# Nanobody replacements against a Bacteroidota DUF4248 protein

The surface covered by this nanobody combined an exposed strand near the target's N terminus with a helical patch and the loop following it. The target was a DUF4248 domain-containing protein from a Bacteroidota bacterium, and the sequence used may be one domain of it. Every structure and binding outcome described here was computed, and none was measured.

Target: MAKRVLLVSKNLSTLKNEYEVSEKVMRKWLLKVPHLQVDDRDTKDYTPKEVEMIYKHLGVPGKEFEEQ

Starting nanobody: QVQLVESGGGLVQPGGSLRLSCAASGSISEYSITGWYRQAPGKQRELVAHITSAGMARYADSVKGRFTISRDNAKNTVYLQMNSLKPEDTAVYYCNERQYEPVRAPPPLELVDDSWGQGTQVTVSS

A model of the two together, with the target as the first chain:
């Protein structure tokens, strides 16, 4: 369980690794975040404010977010 | 530290229902996650369900379709409605709450609370 996380710019690869899910699952989850523009490719860097939106909605990453 | 009080456990027959409650003292941050975990004798504690302050819920595969987690932010209370209970659901159920807050220099969010309740026994037996 992470005791500290950073609200800094992150891309899809970083986010999926933090949540320990596949890229496909991470995109599915990101689409549920209200008002977030989701990149169909992994070229977008989500801004610190967008990362904040992600963490507020999906929760701060931890192993408990794993899904089958 | 936030204190958590679980209630609602008990003895029930297979196919029955129970509703667990987890009442939290104190303020809940926008970065909170509240979850129900369970531990059967001789097994490791496992996640059953969790819900974010924004209301996004996730479930273990073994309980999907039977259990529903919900949150009443006005009461700082999280509920676990358990339907179609099976003997395999027998365990001590624990509530956990994790909260993060911005530190003075905003890039870090720090874990400021990681609290557990005392547990409530759920027994499903004929």
């Amino acid at each position: 369980m992470a005791k500290r996380v950073l609200l800094v710019s992150k891309n899809l690869s970083t986010l999926k690794n933090e949540y320990e899910v596949s890229e496909k699952v991470m995109r599915k989850w990101l689409l549920k975040v209200p008002h977030l523009q989701v990149d169909d490719r992994d070229t977008k860097d989500y801004t610190p404010k967008e990362v904040e939106m992600i963490y507020k909605h999906l929760g701060v990453p931890g192993k408990e977010f794993e899904e089958q | 530290q936030v204190q958590l009080v679980e209630s609602g456990g008990g003895l029930v027959q297979p196919g029955g229902s129970l509703r667990l409650s987890c009442a939290a003292s104190g303020s809940i941050s926008e970065y909170s996650i509240t979850g129900w975990y369970r531990q059967a004798p001789g097994k490791q504690r496992e996640l059953v369900a969790h819900i974010t302050s924004a209301g996004m819920a996730r479930y273990a595969d073994s309980v999907k379709g039977r259990f529903t987690i919900s949150r009443d932010n006005a009461k700082n209370t999280v509920y676990l409605q358990m339907n179609s209970l099976k003997p395999e659901d027998t365990a001590v159920y624990y509530c956990n709450e994790r909260q993060y807050e911005p530190v003075r220099a905003p890039p870090p969010l720090e874990l400021v609370d990681d609290s557990w309740g005392q547990g409530t026994q759920v027994t499903v037996s004929s």

Residues are numbered sequentially along each chain, with no antibody numbering scheme. Initially, the nanobody's CDR3 ran along target Lys3 to Leu7, pairing backbone to backbone. CDR1 met target Glu52, Lys56, Gly59 and Val60, and CDR2 lay against target Trp29, His57 and Leu58. Each variant was made from, and compared with, the best design so far, called the template.

## L109Y and L111D

Both CDR3 leucines made backbone hydrogen bonds to the target strand, Leu109 with Val5 and Leu111 with Lys3. Each packed against its partner, and Leu109 also touched target Leu7. With both replaced, predicted affinity decreased. The variant could not be placed reliably, so neither the bulkier ring nor the new charge could be singled out.

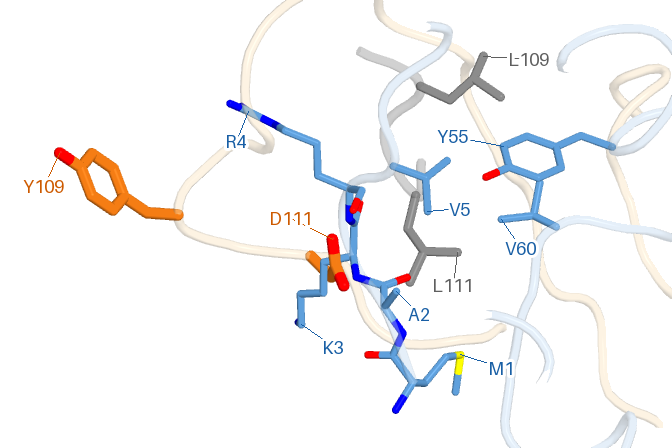
L109Y and L111D are superimposed on the template's pose near target Lys3 and Val5, with old side chains gray, new ones orange and target residues blue. In every panel, a dashed line is a polar contact in that particular model; the description keeps to bonds found in a majority of the models.

## H50Y and Y100D

His50 in CDR2 only grazed target Glu64, while Tyr100 in CDR3 packed on target Val60 and hydrogen-bonded to the backbone of Ala2. The pair was predicted to be severely damaging, and the binding arrangement became uncertain. Aspartate would cover a valine poorly, although Tyr50 may also have contributed.

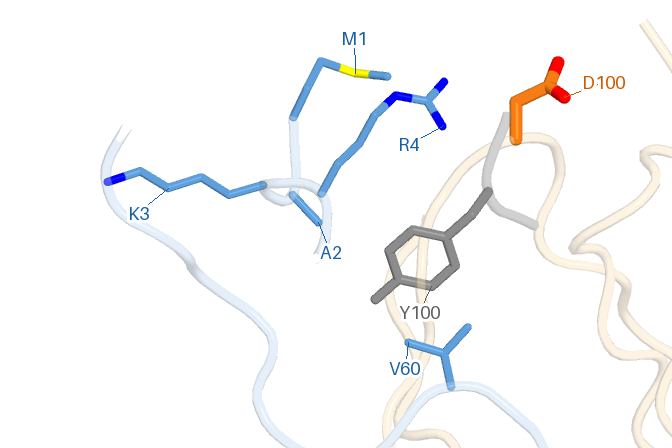
Y100D is shown with target Ala2 and Val60.

## L111G

This replacement removed the CDR3 side chain that lay against target Lys3. The modelled interaction got weaker, with no dependable pose. Glycine can still form backbone hydrogen bonds, so lost packing or added loop flexibility was the likelier cause.

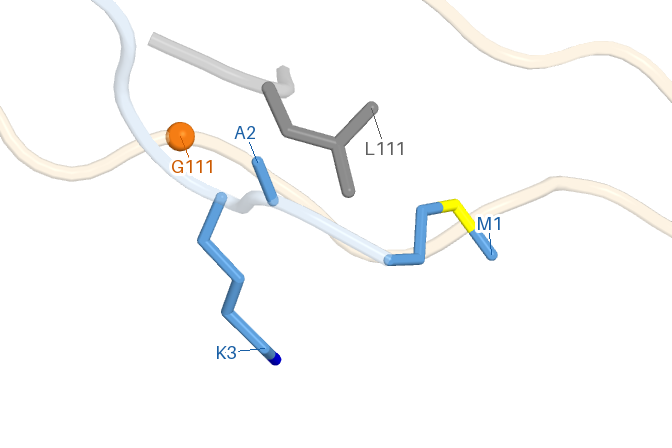
L111G is superimposed on the template's pose beside target Met1, Ala2 and Lys3.

## T52D

Thr52 in CDR2 hydrogen-bonded to the backbone of target His57 and packed on Leu58. Aspartate brought a large decrease in predicted affinity and left the complex ill-defined. A carboxylate cannot normally donate a hydrogen bond, which would matter if the partner was the backbone carbonyl.

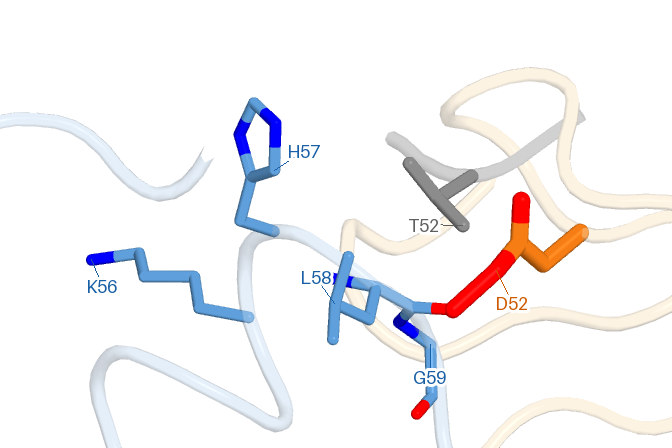
T52D is shown against target Lys56 to Gly59.

## T52N

Asparagine offered a neutral amide in place of the same threonine, next to target His57 and Leu58. The modelled interaction became much weaker, again without a trustworthy pose. Charge alone therefore seemed insufficient to explain the aspartate result, and the size and reach of the polar group probably mattered.

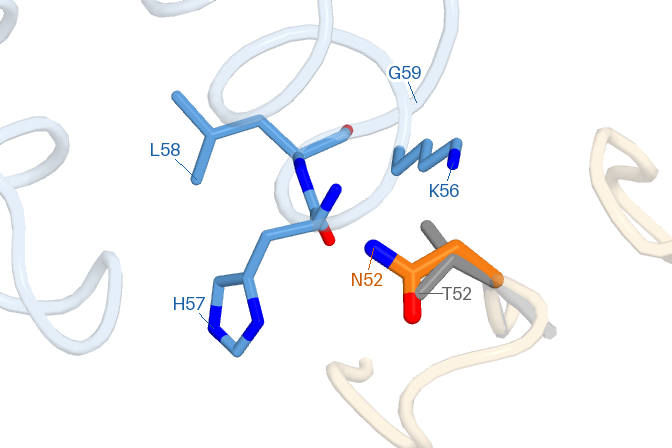
T52N is superimposed on the template's pose beside target His57 and Leu58.

## E30Y and L111F

Glu30 in CDR1 formed a salt bridge with target Lys56, and Leu111 rested on target Lys3. Aromatic residues at both sites were predicted to be damaging. No reliable structure emerged to distinguish the loss of the charge pair from a poor fit of phenylalanine.

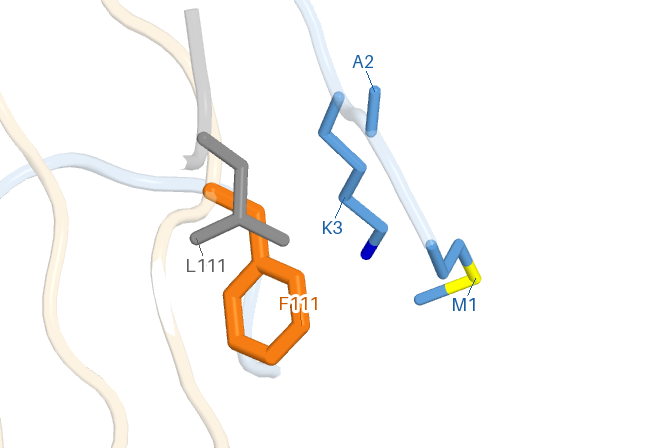
L111F is shown beside target Met1, Ala2 and Lys3.

## M56F

Met56 in CDR2 packed on target Leu58. With phenylalanine, the modelled interaction got stronger, and this variant became the template. The ring kept the Leu58 contact and also reached target Trp29, Lys32 and His57. A broad, rigid, nonpolar side chain probably covered this helical patch better than a slender methionine.

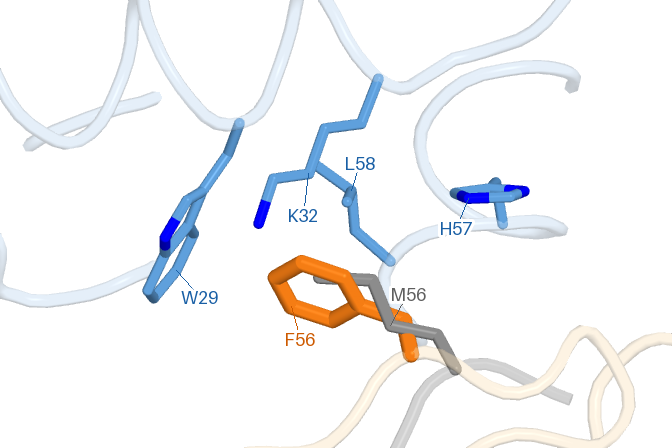
M56F is shown among target Trp29, Lys32, His57 and Leu58.

## F56S

Serine replaced the new CDR2 ring that spanned target Trp29, Lys32, His57 and Leu58. Predicted affinity decreased sharply, and the nanobody had no well-defined placement. So small and polar a residue presumably left the patch uncovered.

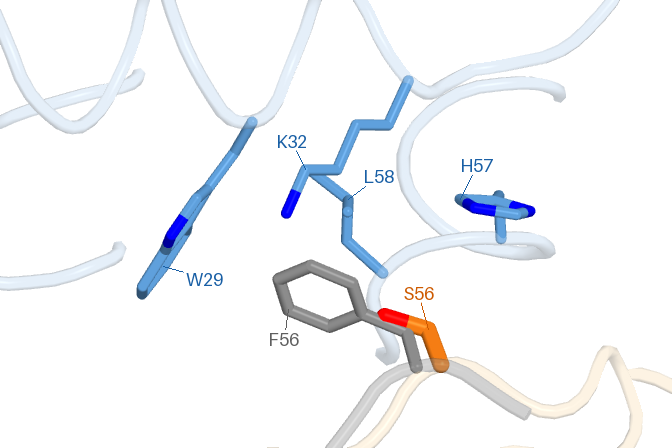
F56S is shown with target Trp29, Lys32, His57 and Leu58.

## Y31E and R98P

Tyr31 in CDR1 hydrogen-bonded to target Glu52 and packed on it and on Lys56. Arg98 in CDR3 touched target Met1 and formed a salt bridge with Glu64. The combination was predicted to be highly damaging and gave no credible pose. Glutamate may have been repelled by target Glu52, or proline may have distorted the base of CDR3.

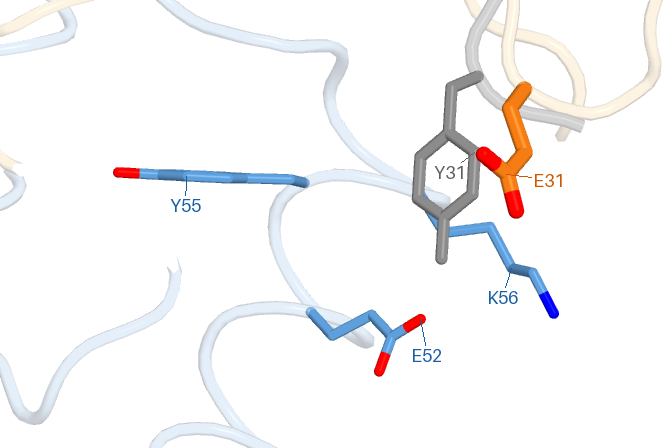
Y31E is superimposed on the template's pose near target Glu52, Tyr55 and Lys56.

## T52S

Serine kept the hydroxyl of Thr52, which bonded to the backbone of target His57, but lacked its methyl group. The replacement was predicted to be tolerated, with no clear gain, and the template stayed. The hydrogen bond survived, while packing on target Leu58 disappeared. Elsewhere, nanobody Tyr31 gained target Val60 and Leu109 lost Val5. The hydroxyl appeared to be the important part of threonine.

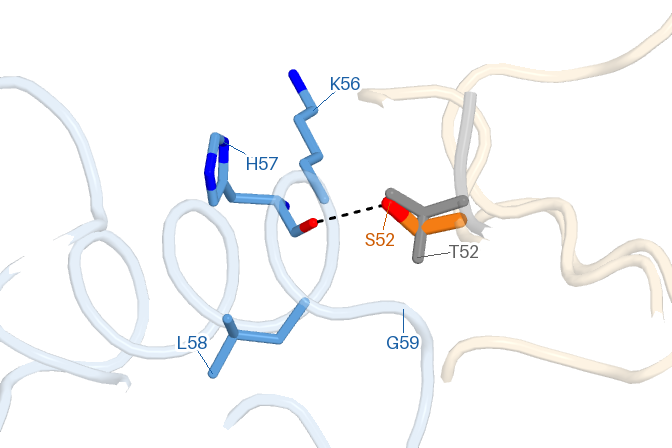
T52S is shown against target His57 and Leu58.

## Y100W and P107Y

In CDR3, Tyr100 packed on target Val60 and bonded to the Ala2 backbone, whereas Pro107 now made only marginal contact with target Leu7. Together, the replacements were predicted to be advantageous, and both entered the template. Trp100 gave up the hydrogen bond but packed on target Val60 and Phe65. Tyr107 packed on target Leu7 and made a backbone hydrogen bond with it. Added nonpolar contact at either site could have produced the gain.

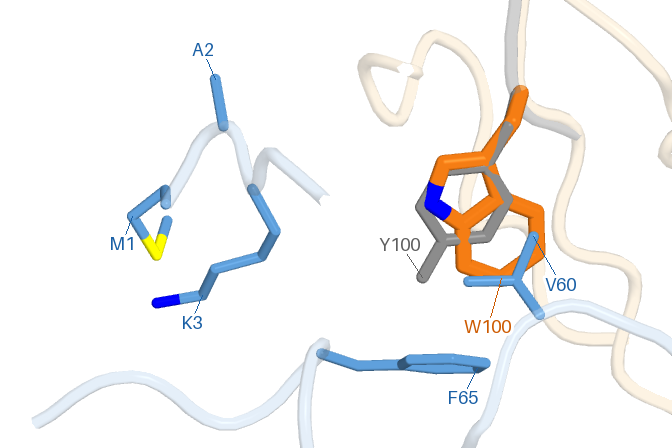
Y100W is shown with target Ala2, Val60 and Phe65.

## T52Y

Tyrosine put a hydroxyl at the far end of a ring where Thr52 had sat close to target His57 and Leu58. The modelled interaction got far weaker, and no convincing pose was found. The ring was probably too large, with its hydroxyl too distant to restore the bond to the target backbone.

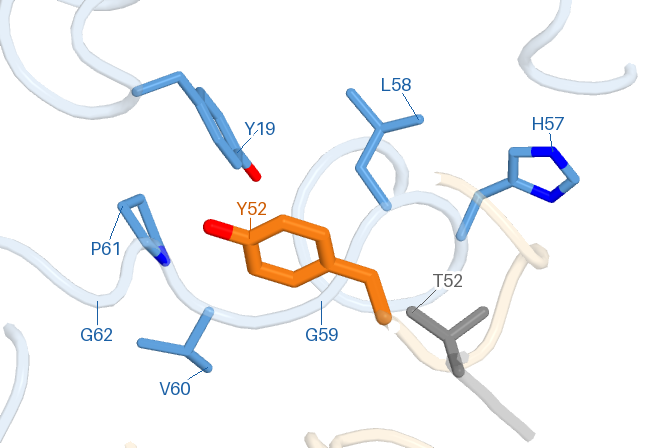
T52Y is shown near target Tyr19 and His57 to Gly62.

## R98Y

In this template, Arg98 of CDR3 had no consistent contact with the target. Predicted affinity decreased when it became tyrosine. The ring packed on target Lys63, nanobody Tyr37 and Asn96 hydrogen-bonded to that lysine, and Trp100 reached target Arg4. These added contacts did not explain the decline.

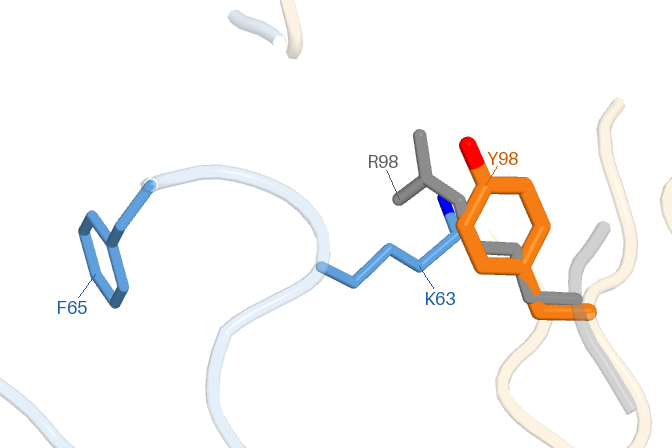
R98Y is shown with target Lys63 and Phe65.

## E30D

This replacement shortened the CDR1 acid that packed on target Lys56 and formed a salt bridge with it. Predicted affinity was essentially unchanged, and the template kept glutamate. Asp30 scarcely reached the lysine, while nanobody Arg98 regained contact with target Met1. The salt bridge thus seemed dispensable in this setting.

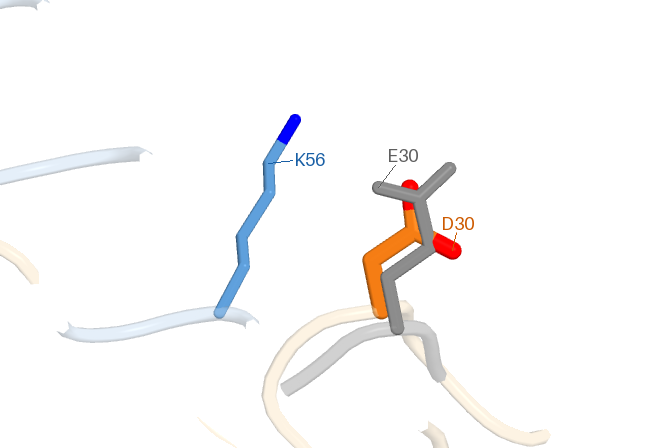
E30D is shown beside target Lys56.

## Y31E

Glutamate was introduced alone at Tyr31, which in this template hydrogen-bonded to target Glu52 and packed on Tyr55 and Lys56. The modelled interaction got much weaker, and the nanobody shifted. Glu31 formed a salt bridge with target Lys56, and nanobody Glu30 lost its own. Trp100 gained target Tyr55 and Lys56, but Leu109 lost Tyr55 and Leu111 lost its packing on Lys3. The new charge pair apparently could not substitute for the ring and its bond to target Glu52.

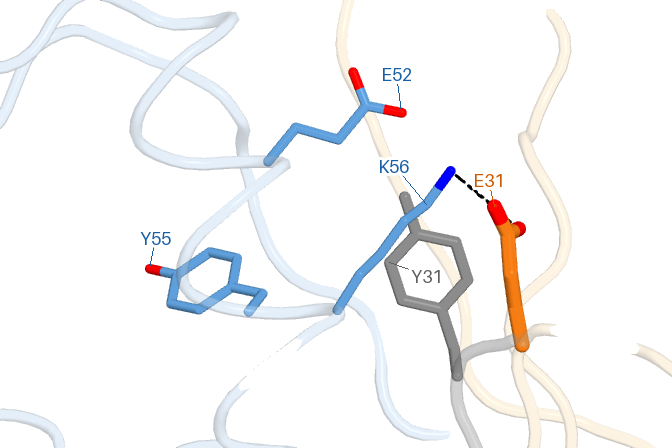
Y31E is shown with target Glu52, Tyr55 and Lys56.

## P108S

Pro108 in CDR3 packed on target Arg4. Serine produced a large increase in predicted affinity and was carried into the template. It touched both Arg4 and Leu6 of the target, and the neighbouring nanobody Tyr107 now packed on target Pro48 and Glu52 and hydrogen-bonded to the latter. Removing the proline may have freed the loop to seat that tyrosine against the helix.

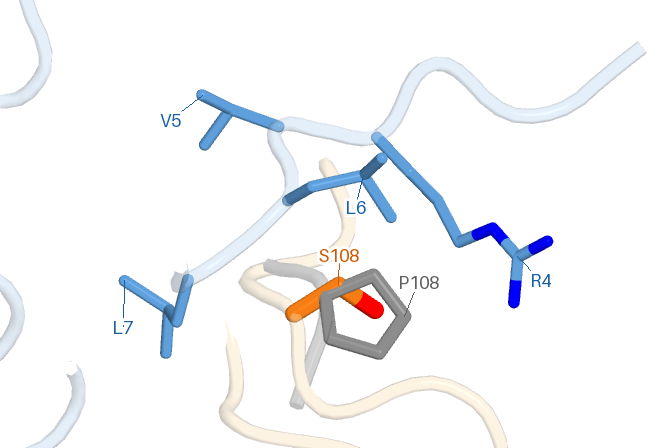
P108S is shown along target Arg4 to Leu7.

## F56Y

This replacement added a hydroxyl to the CDR2 ring covering target Trp29, Lys32, His57 and Leu58. It was predicted to be damaging. Tyr56 lost Trp29 but kept the other partners. Nanobody Arg58 also lost a hydrogen bond to the backbone of target Tyr19, while Ile33 and Tyr107 stopped packing on target Val60 and Glu52, respectively. The hydroxyl probably fitted the patch poorly and nudged the interface.

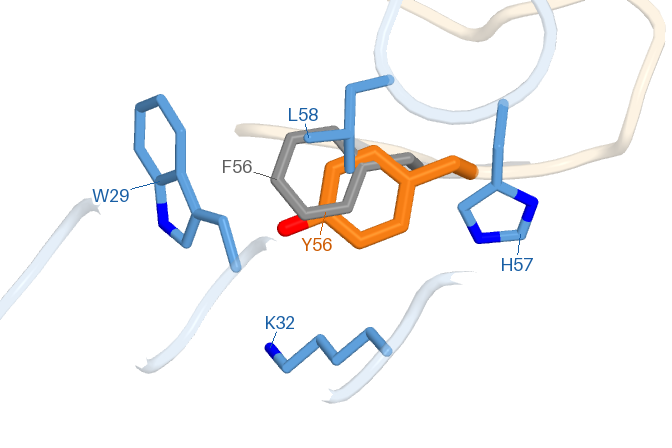
F56Y is shown among target Trp29, Lys32, His57 and Leu58.

## Y31R and L111H

Tyr31 bonded to target Glu52 and packed on it and Lys56, while Leu111 paired with and packed on target Lys3. Predicted affinity decreased steeply with the two replacements. His111 preserved the leucine's contacts, but Arg31 lost Glu52 and only brushed Lys56. Nanobody Thr52 gained packing on target His57, whereas Ile33 lost it on Val60 and Tyr107 on Glu52. The contacts pointed toward position 31, although histidine's share was not isolated.

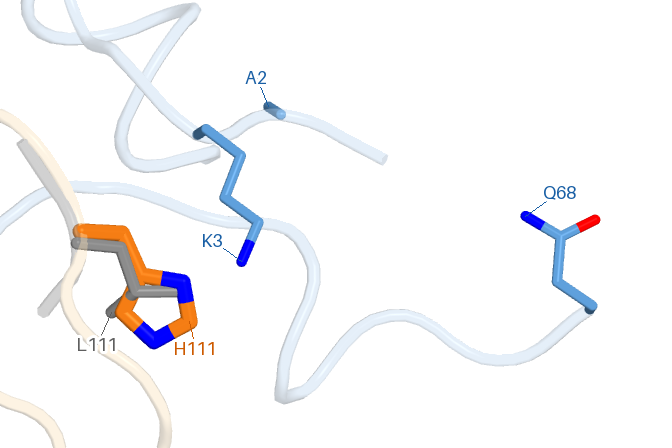
L111H is shown with target Ala2, Lys3 and Gln68.

## The resulting design

The best design carried M56F, Y100W, P107Y and P108S. Its interface was modelled with confidence, and its predicted interaction was far stronger than that of the starting nanobody.

Final nanobody: QVQLVESGGGLVQPGGSLRLSCAASGSISEYSITGWYRQAPGKQRELVAHITSAGFARYADSVKGRFTISRDNAKNTVYLQMNSLKPEDTAVYYCNERQWEPVRAPYSLELVDDSWGQGTQVTVSS

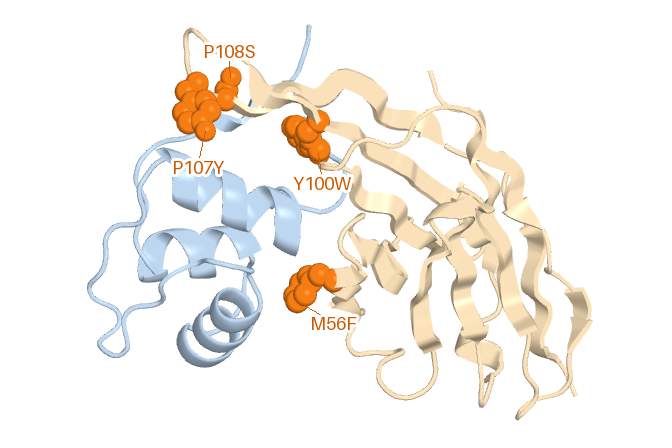
The whole final complex is shown with the target pale blue, the nanobody pale orange and the side chains that differ from the start as orange spheres.

## What the predictions favored

Along the target strand, the predictions favored a CDR3 whose positions 107, 109 and 111 paired with the backbone of target Leu7, Val5 and Lys3. Serine clearly outperformed proline at 108, with Tyr107 beside it reaching target Pro48 and Glu52. Trp100 covered target Val60, though its benefit was never separated from that of Tyr107. Leucines remained at 109 and 111. Glycine at 111 was unfavorable, and the other replacements at these sites were tested only in pairs.

On the helical patch, the predictions favored a nonpolar aromatic ring at nanobody position 56, with phenylalanine ahead of methionine, tyrosine and especially serine. Position 52 called for a small hydroxyl residue, threonine or serine, to bond to the backbone of target His57; aspartate, asparagine and tyrosine all fared very poorly. Position 31 was best left as tyrosine against target Glu52 and Lys56, while position 30 accepted either acid.

The models argued against trading Tyr31 for a charged residue or Arg98 for tyrosine. In those variants, a new salt bridge or extra hydrogen bonds did not translate into higher predicted affinity.